# Mutating a nanobody against a bacterial glutaredoxin

The target was a glutaredoxin from Alteromonadales, a member of a family of small thiol-disulfide redox proteins. The site combined a helical face with neighboring strands and loops, offering hydrophobic side chains among charged and polar ones.

Target sequence: MNKTPTQEDSLTLYHFVGCPFCTIAISPIKKLNLNVEMRDTMQNPQYRAELVKAMGRGTVPVLKIVAKDGTEKWLPESRDIAKYLEQKYG

Starting nanobody: QVQLAESGGGLVQPGGSLRLSCSASGGFDDIFANGWYRQAPGKQRELVASIFVFSSGGTNYADSVKGRFTISRDNVEKRVYLEMNNLKPEDTAVYYCNAEASSRSYWGQGTQVTVSS

The two are predicted to dock like this:
């Protein structure tokens, strides 16, 4: 039996359906069976507004990471998101 | 095991600047992020700034320090810096260097920053 990875952080991926770079970030989410909230920035303008407030632009994908103590970190760029997820949870 | 050492703290007048430095040694773990946290007397430790080790870089700042503080990383020297400008009395705290790896977090011993006239 594989040990279930301990996912203490809340993970949210800002993306939209049909975004080619978002697939790079989504692939390790599926591979590692991570619990990630998916926020589609084209279907919900509030999600785009959150992203622009945090990042200064609406470019996707972006991973929002909220630690157990409430600390928020935002990680842009599909390849960096993939590297982070593989290193932390892989 | 990674060991972290901070330097550059001290006493400074309001409006002044300091540059904190953090060096890492002895590490066996793959570090994916560095950060600076601070703790003032009677308060919980809070994130000040973070940086992912990836070149496209995710930097994150507490709202109270945005525009005044800059985190950076020297990948060659394995050093992390916090450039602090326009310092205010509420920035007074012990500042801790942090490194995140897949297995655990590493913390320095802390360096005191005091902003007082």
């Amino acid at each position: 039996m594989n040990k279930t990875p301990t996912q203490e952080d809340s993970l949210t991926l800002y993306h939209f359906v049909g975004c080619p770079f978002c697939t790079i970030a989504i692939s390790p989410i599926k591979k590692l069976n991570l619990n990630v909230e998916m926020r589609d920035t084209m279907q919900n303008p509030q999600y785009r507004a959150e992203l622009v407030k945090a990042m200064g632009r609406g470019t996707v994908p972006v991973l929002k990471i909220v630690a157990k103590d409430g600390t928020e970190k935002w990680l842009p760029e599909s390849r960096d998101i993939a590297k982070y997820l593989e290193q932390k949870y892989g | 095991q990674v060991q972290l050492a901070e330097s550059g703290g001290g006493l400074v007048q309001p409006g002044g600047s300091l540059r904190l430095s953090c060096s890492a040694s002895g590490g066996f773990d793959d570090i994916f992020a560095n950060g600076w946290y601070r703790q003032a007397p009677g308060k919980q430790r809070e994130l000040v700034a973070s940086i992912f080790v990836f070149s496209s870089g995710g930097t994150n700042y507490a709202d109270s320090v945005k525009g005044r503080f800059t985190i950076s990383r020297d990948n060659v020297e394995k050093r992390v810096y916090l450039e602090m400008n326009n310092l205010k009395p509420e920035d007074t705290a012990v500042y801790y260097c942090n490194a995140e790896a897949s297995s655990r977090s590493y913390w320095g011993q802390g360096t005191q920053v005091t902003v007082s006239s």

None of these binders was made or assayed, and all structures and binding effects were computed. Residues are numbered sequentially along each chain, without an antibody numbering scheme.

The starting nanobody met the target through its first two binding loops, CDR1 and CDR2, and framework residues Leu47 and Asn60. Each round mutated the baseline, meaning the best design up to that point.

## Round 1: Phe32→Ile/Phe52→Leu/Phe54→Leu/Glu100→Trp

In CDR1, Phe32 lay against target Tyr84, Gln87 and Lys88. In CDR2, Phe52 covered target Ile65, Lys73, Leu75 and Tyr84, while Phe54 met target Asp80, Lys83 and Tyr84. Glu100, in CDR3, grazed target Lys73.

If these mutations were made, binding would probably be severely compromised, so the baseline stood. No reliable complex emerged. Aliphatic side chains may have been poor substitutes for broad, flat rings.

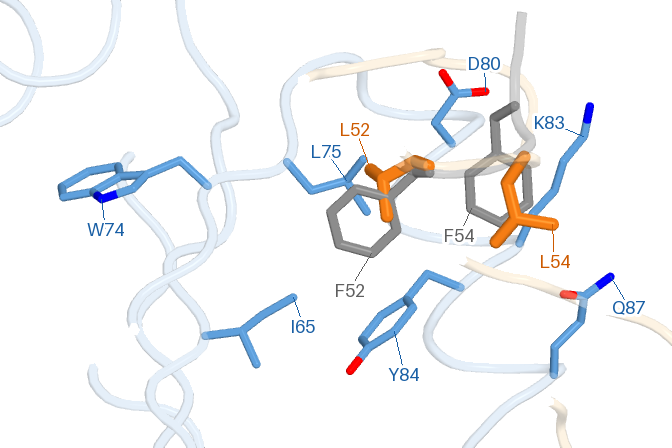
Phe52→Leu/Phe54→Leu overlaid on the baseline pose near target Ile65, Leu75 and Tyr84, with old side chains gray, new ones orange and target residues blue. Throughout, dashed lines are the polar contacts of just the one model drawn; the discussion ignores those that don't recur across predictions.

## Round 2: Phe32→Tyr/Phe52→Trp/Gly57→Lys/Gly58→Leu

Two binder rings touching target Tyr84 were enlarged, as were two CDR2 glycines that skimmed target Pro76.

The set was a large predicted loss for binding and was discarded. The binder could not be placed with confidence, perhaps because CDR2 had become too bulky.

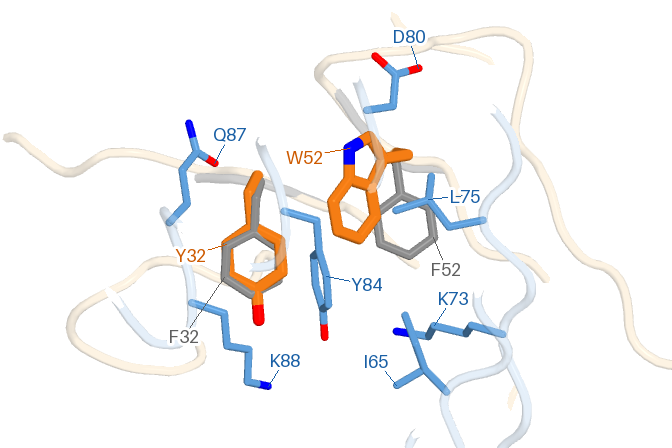
Phe52→Trp/Phe32→Tyr overlaid on the baseline pose near target Ile65, Tyr84 and Lys88.

## Round 3: Phe32→Trp/Phe52→Asn/Ser56→Asn

The same two rings changed alongside CDR2's Ser56, which touched target Glu77 and hydrogen-bonded to target Asp80.

The takeaway was that predicted binding deteriorated sharply, leaving the baseline unchanged. There was no dependable pose to inspect, but a polar asparagine plausibly suited the patch around target Ile65 and Leu75 poorly.

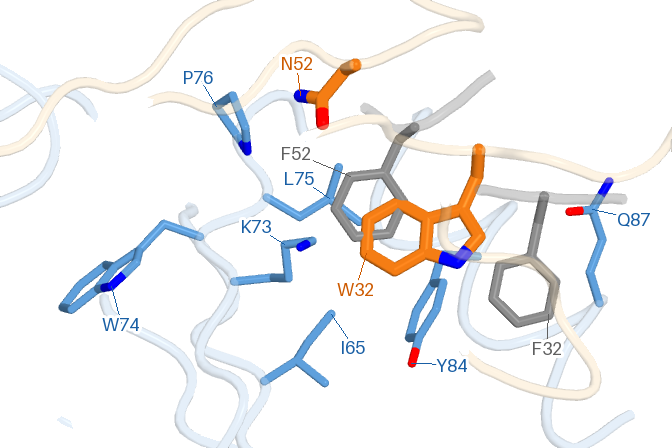
Phe32→Trp/Phe52→Asn with target Ile65, Leu75, Tyr84 and Gln87.

## Round 4: Asp30→Asn/Phe32→Tyr/Phe54→Tyr

CDR1's Asp30, which had no steady partner, lost its charge. The two binder rings lying against the target helix each gained a hydroxyl.

Were the binder to take on these mutations, the expected result would be improved binding, and they entered the baseline. Both tyrosines kept the earlier packing. Tyr32 added a hydrogen bond to target Lys88, while Tyr54 reached target Leu75 and bonded to target Gln87. Asn30's backbone also bonded to that glutamine, and binder Ser102 settled against target Lys88. Adding polar bonds without sacrificing the rings probably helped, though no mutation was tried alone.

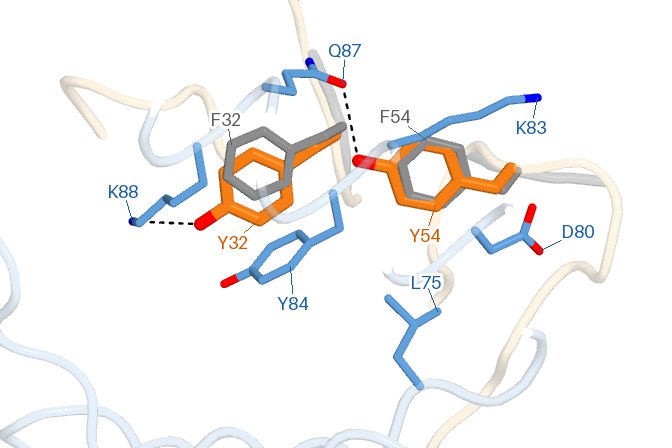
Phe54→Tyr/Phe32→Tyr with target Tyr84, Gln87 and Lys88.

## Round 5: Asn30→Asp/Tyr54→Phe/Ser55→Gly

Binder Asn30 and Tyr54, both bonded to target Gln87, reverted. Ser55, which brushed target Asp80, lost its side chain.

With these mutations, binding would probably be compromised, so they were dropped. Asp30 kept the backbone bond, but Phe54 could only rest against the glutamine, and Tyr32 lost touch with it. The missing hydroxyl or a more flexible CDR2 may have been responsible.

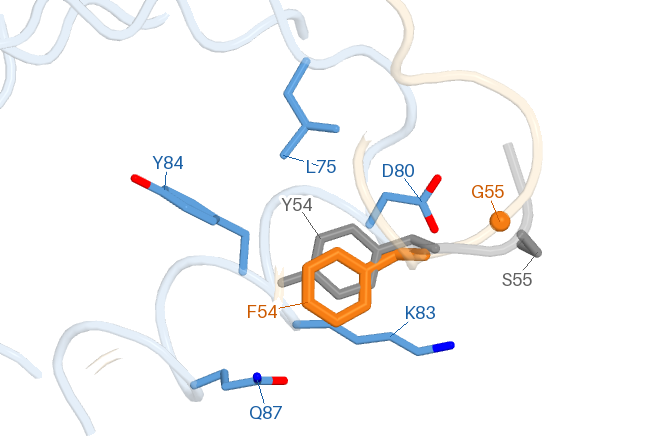
Tyr54→Phe/Ser55→Gly with target Asp80, Tyr84 and Gln87.

## Round 6: Ile31→Leu/Tyr32→Pro/Tyr54→Phe/Glu100→Asp

Both binder tyrosines were hydrogen-bonded to the target helix. Ile31 and Glu100 only grazed target Gln87 and Lys73, respectively.

This combination was a heavy loss for computed binding and was set aside. It gave no trustworthy pose. Proline removed an aromatic surface and may also have distorted CDR1.

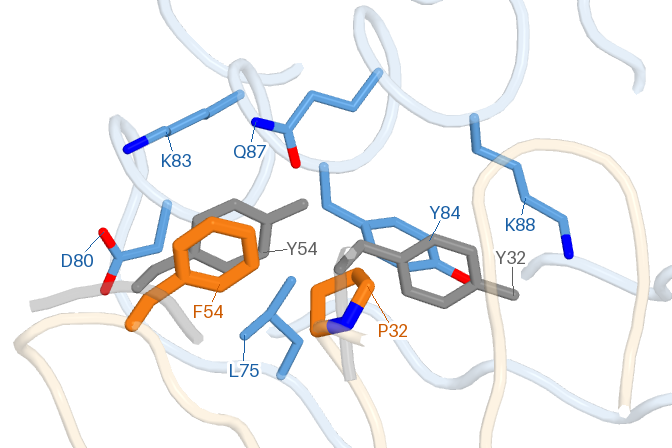
Tyr54→Phe/Tyr32→Pro with target Tyr84, Gln87 and Lys88.

## Round 7: Phe52→Val/Tyr54→Leu/Ser55→Asn

In CDR2, Phe52 and Tyr54 shared target Leu75 and Tyr84, while Ser55 lay at the edge of target Asp80.

Here, modelled binding deteriorated greatly, and the baseline held. No convincing complex formed, suggesting that the smaller side chains could not cover the hydrophobic patch.

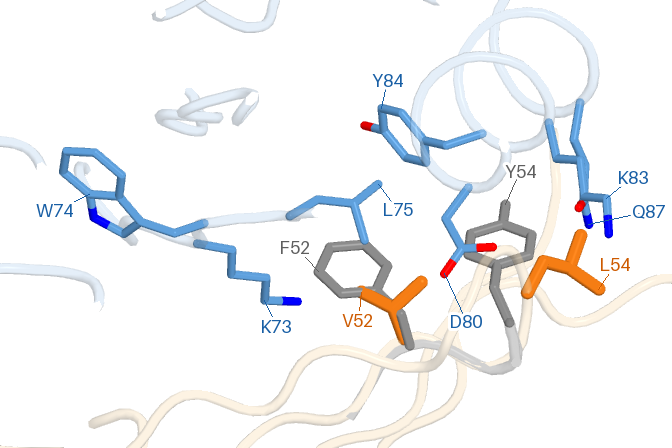
Tyr54→Leu/Phe52→Val overlaid on the baseline pose near target Leu75 and Tyr84.

## Round 8: Ile31→Leu/Ser50→Thr/Ser56→Pro/Gly58→His

CDR2's Ser50 leaned on target Lys73, and Ser56 held target Asp80 through both backbone and side chain. Ile31 and Gly58 lightly touched target Gln87 and Pro76, respectively.

Were the binder to adopt this set, the predicted result would be a major loss of binding, so it was not kept. The pose was unresolved. Proline lacks both a backbone NH and a hydroxyl, so it probably could not hold the aspartate.

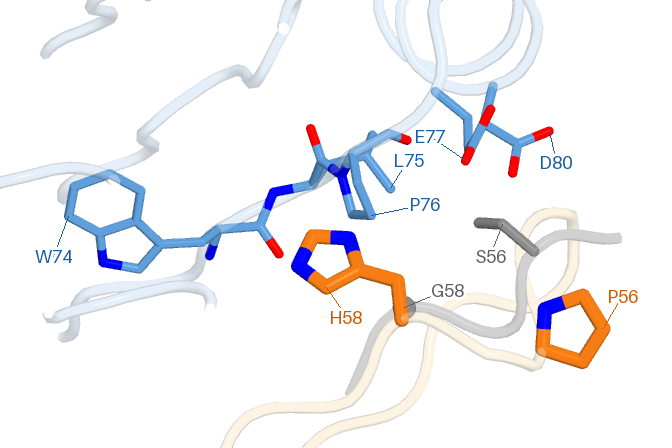
Ser56→Pro/Gly58→His overlaid on the baseline pose near target Pro76, Glu77 and Asp80.

## Round 9: Ser55→Glu/Ser102→Gly/Ser103→Arg/Ser105→Asp

Binder Ser55 brushed target Asp80. In CDR3, Ser102 rested on target Lys88, while Ser103 and Ser105 had no lasting contacts.

If these mutations were made, binding would probably be improved, and all were carried forward. Arg103 bonded to the backbone of target Tyr89, Tyr54 bonded to that of target Tyr84, and Glu100 formed a salt bridge with target Lys73. Glu55 and Gly102 made only marginal contact, and Asp105 nothing steady. The gains apparently outweighed the hydrogen bonds lost by binder Asn30 and Tyr32.

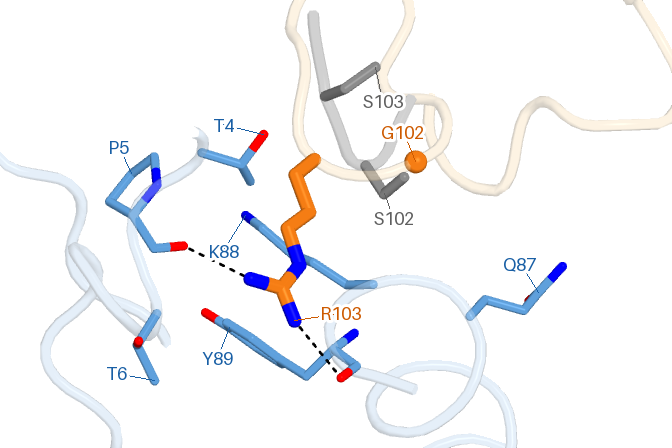
Ser103→Arg/Ser102→Gly with target Thr6, Lys88 and Tyr89.

## Round 10: Tyr32→Phe/Tyr54→Phe/Arg103→Ser

Binder Tyr32 lay along the helix, Tyr54 bonded to target Tyr84 and Gln87, and Arg103 held the backbone of target Tyr89.

These reversions were a predicted loss for binding and were rejected. Phe32 kept the same neighbors, but Phe54 and Ser103 gave up their hydrogen bonds, making them the likelier causes.

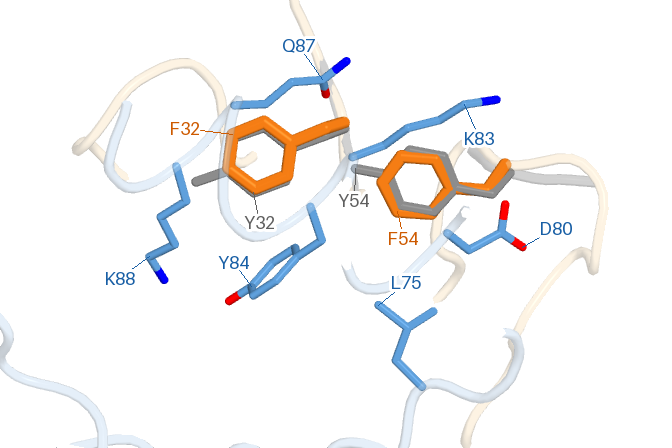
Tyr54→Phe/Tyr32→Phe with target Tyr84, Gln87 and Lys88.

## Round 11: Asn34→Met/Tyr54→Phe/Gly102→Ser/Asp105→Ser

The helix-bound Tyr54 changed together with Gly102, which skimmed target Gln87 and Lys88. CDR1's Asn34 and CDR3's Asp105 had no steady partners.

The upshot was weaker predicted binding, and the baseline remained. Phe54 again made no hydrogen bonds, Arg103 released target Tyr89, and Glu100 lost a salt bridge it had also made with target Lys88. Both CDR2 and CDR3 may have contributed.

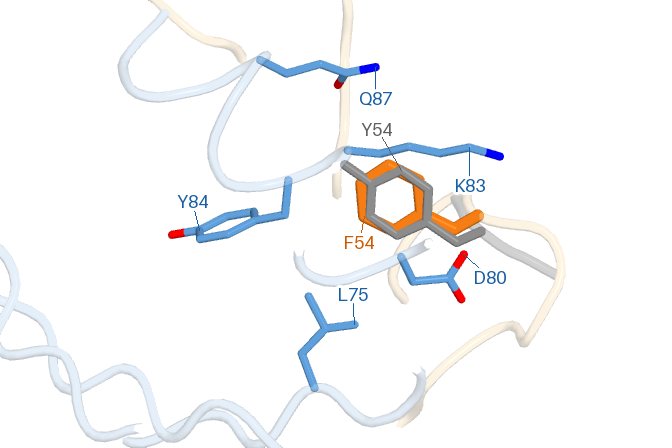
Tyr54→Phe with target Leu75, Tyr84 and Gln87.

## Round 12: Tyr32→Trp/Glu55→His/Ser56→Arg/Arg103→His

Binder Tyr32 sat on the helix, and Arg103 bonded to target Tyr89. Glu55 grazed target Asp80, to which Ser56 was hydrogen-bonded.

Were the binder to carry these mutations, a loss of binding would be expected, so they were dropped. Trp32 preserved the packing, but His103 lost the backbone bond. Arg56 touched target Glu77 without bonding to the aspartate, suggesting that opposite charge alone could not replace a well-placed serine.

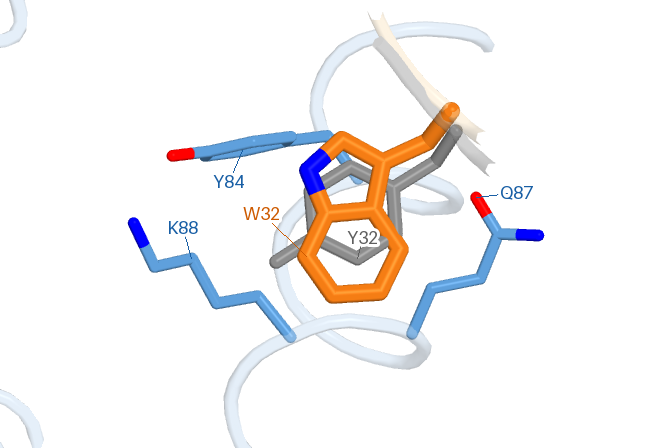
Tyr32→Trp with target Tyr84, Gln87 and Lys88.

## Round 13: Ser50→Met/Tyr54→Lys/Ser56→Lys

In CDR2, Ser50 touched target Lys73, Tyr54 spanned target Leu75 and the helix, and Ser56 engaged target Glu77 and Asp80.

If this set were introduced, binding would probably be badly compromised, and the baseline stood. Met50 kept its contact, but Lys54 touched only target Asp80, and Lys56 did not bond to it. Losing the ring and the hydrogen bonds together likely explained the large drop.

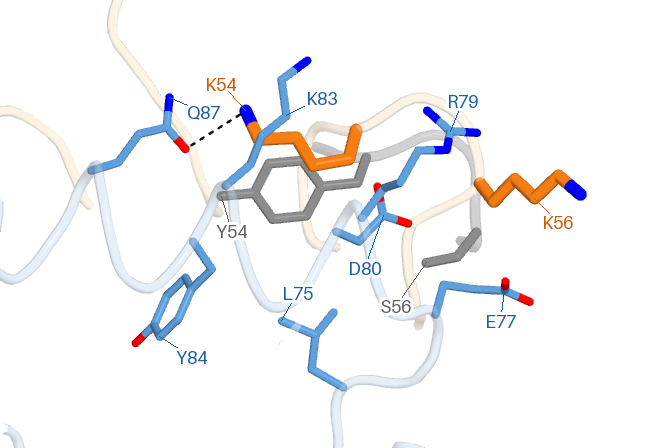
Tyr54→Lys/Ser56→Lys with target Glu77, Asp80 and Tyr84.

## Round 14: Ser50→Gln/Phe52→Leu/Tyr54→Arg

Binder Ser50 and Phe52 both contacted target Lys73, while Phe52 and Tyr54 covered target Leu75 and Tyr84.

The trio was a large computed loss for binding and went no further. No credible pose was found, as in the earlier rounds that removed both CDR2 rings.

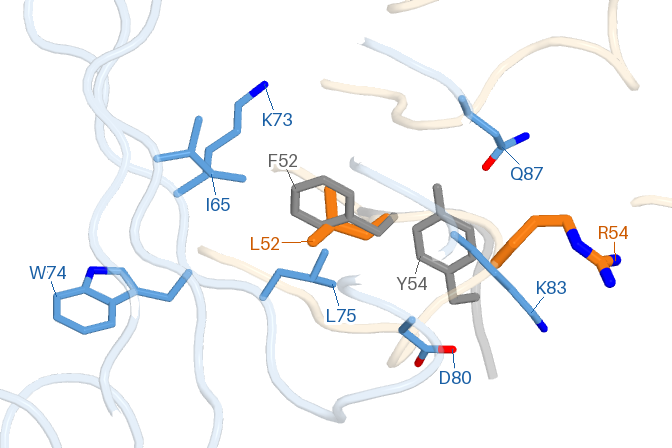
Tyr54→Arg/Phe52→Leu overlaid on the baseline pose near target Lys73, Leu75 and Asp80.

## Round 15: Tyr54→Glu/Gly58→Ser/Gly102→Ala

An acid replaced the helix-bound Tyr54. Binder Gly58 had skimmed target Pro76, and Gly102 had grazed target Gln87 and Lys88.

The takeaway was a steep fall in predicted binding, so the baseline was retained. Ser58 nestled against the proline, and Glu54 formed a salt bridge with target Lys83 but sat close to the negative target Asp80. Repulsion and lost aromatic packing probably outweighed the new contacts.

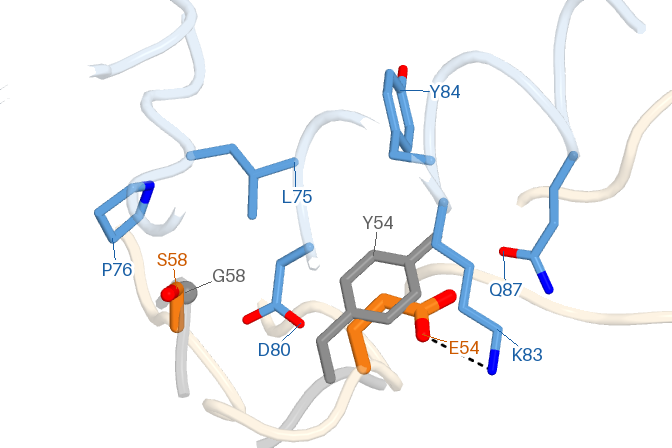
Tyr54→Glu/Gly58→Ser with target Pro76, Asp80 and Lys83.

## Round 16: Tyr54→Phe/Gly102→Ser/Arg103→Ser/Asp105→Ser

Binder Tyr54 bonded to target Tyr84 and Gln87, and Arg103 to target Tyr89. Gly102 and Asp105 were peripheral.

Were the binder to revert in this way, the modelled result would be weaker binding, so the baseline stayed. Those bonds and Glu100's salt bridges disappeared. Binder Asn30 and Tyr32 regained their earlier hydrogen bonds, which apparently did not compensate.

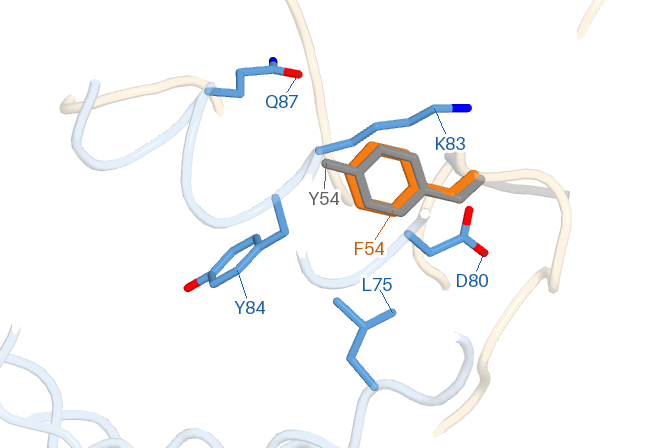
Tyr54→Phe with target Lys83, Tyr84 and Gln87.

## Round 17: Gly58→Ala/Ala101→Arg/Arg103→Gln

Binder Gly58 scarcely reached target Pro76. In CDR3, Ala101 had no steady contact, and Arg103 bonded to target Tyr89.

If these mutations were made, binding would probably be improved, and the variant became the baseline. Ala58 set its methyl against the proline, while Gln103 lay against target Lys88 and Tyr89 without the backbone bond. The added packing may have outweighed losing that bond and Glu100's bridge to target Lys88. Arg101 found no steady partner, so contacts did not explain any part it played.

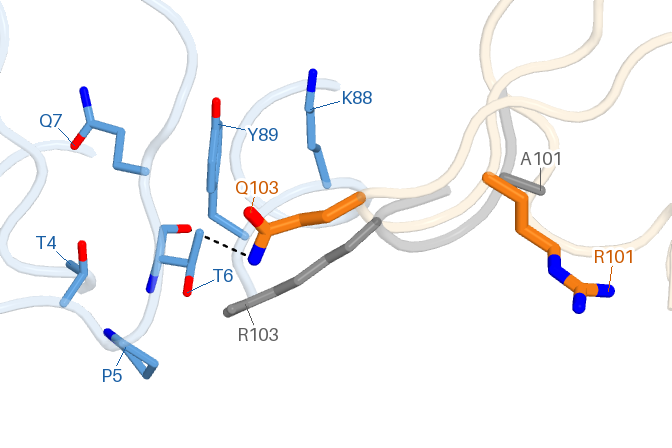
Arg103→Gln/Ala101→Arg with target Thr6, Lys88 and Tyr89.

## The resulting design

The best design combined the mutations of rounds 4, 9 and 17. It had a confidently modelled interface and was predicted to bind far better than the starting nanobody.

Final sequence: QVQLAESGGGLVQPGGSLRLSCSASGGFDNIYANGWYRQAPGKQRELVASIFVYESGATNYADSVKGRFTISRDNVEKRVYLEMNNLKPEDTAVYYCNAERGQRDYWGQGTQVTVSS

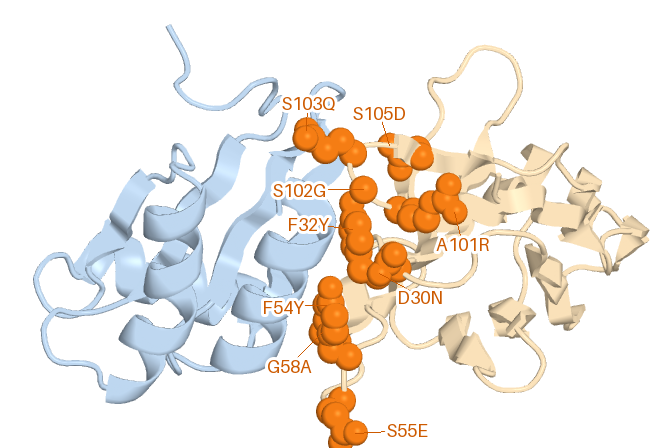
The whole final complex, with the target pale blue, the binder pale orange and side chains that differ from the start as orange spheres.

## What this target wants from a binder

The predictions favored an aromatic core around target Tyr84, built from binder positions 32, 52 and 54. Phenylalanine suited position 52, where every variant with a replacement lacked a reliable pose. Tyrosine suited position 54, its hydroxyl reaching target Gln87 and the backbone of target Tyr84. Position 32 ended as tyrosine, although other aromatic rings could make the same packing contacts.

Around that core, the models favored small CDR2 residues: Ser50 beside target Lys73, Ser56 bonded to target Asp80 and Ala58 against target Pro76. Framework Leu47 and Asn60 held the target strand, acidic Glu100 paired with target Lys73, and a long polar side chain at binder position 103 reached target Tyr89.

The predictions disfavored aliphatic or charged replacements for the core rings, proline at binder positions 32 or 56, and long basic side chains at 56. Because mutations always came in groups, each of these preferences remained an inference from the pattern across rounds.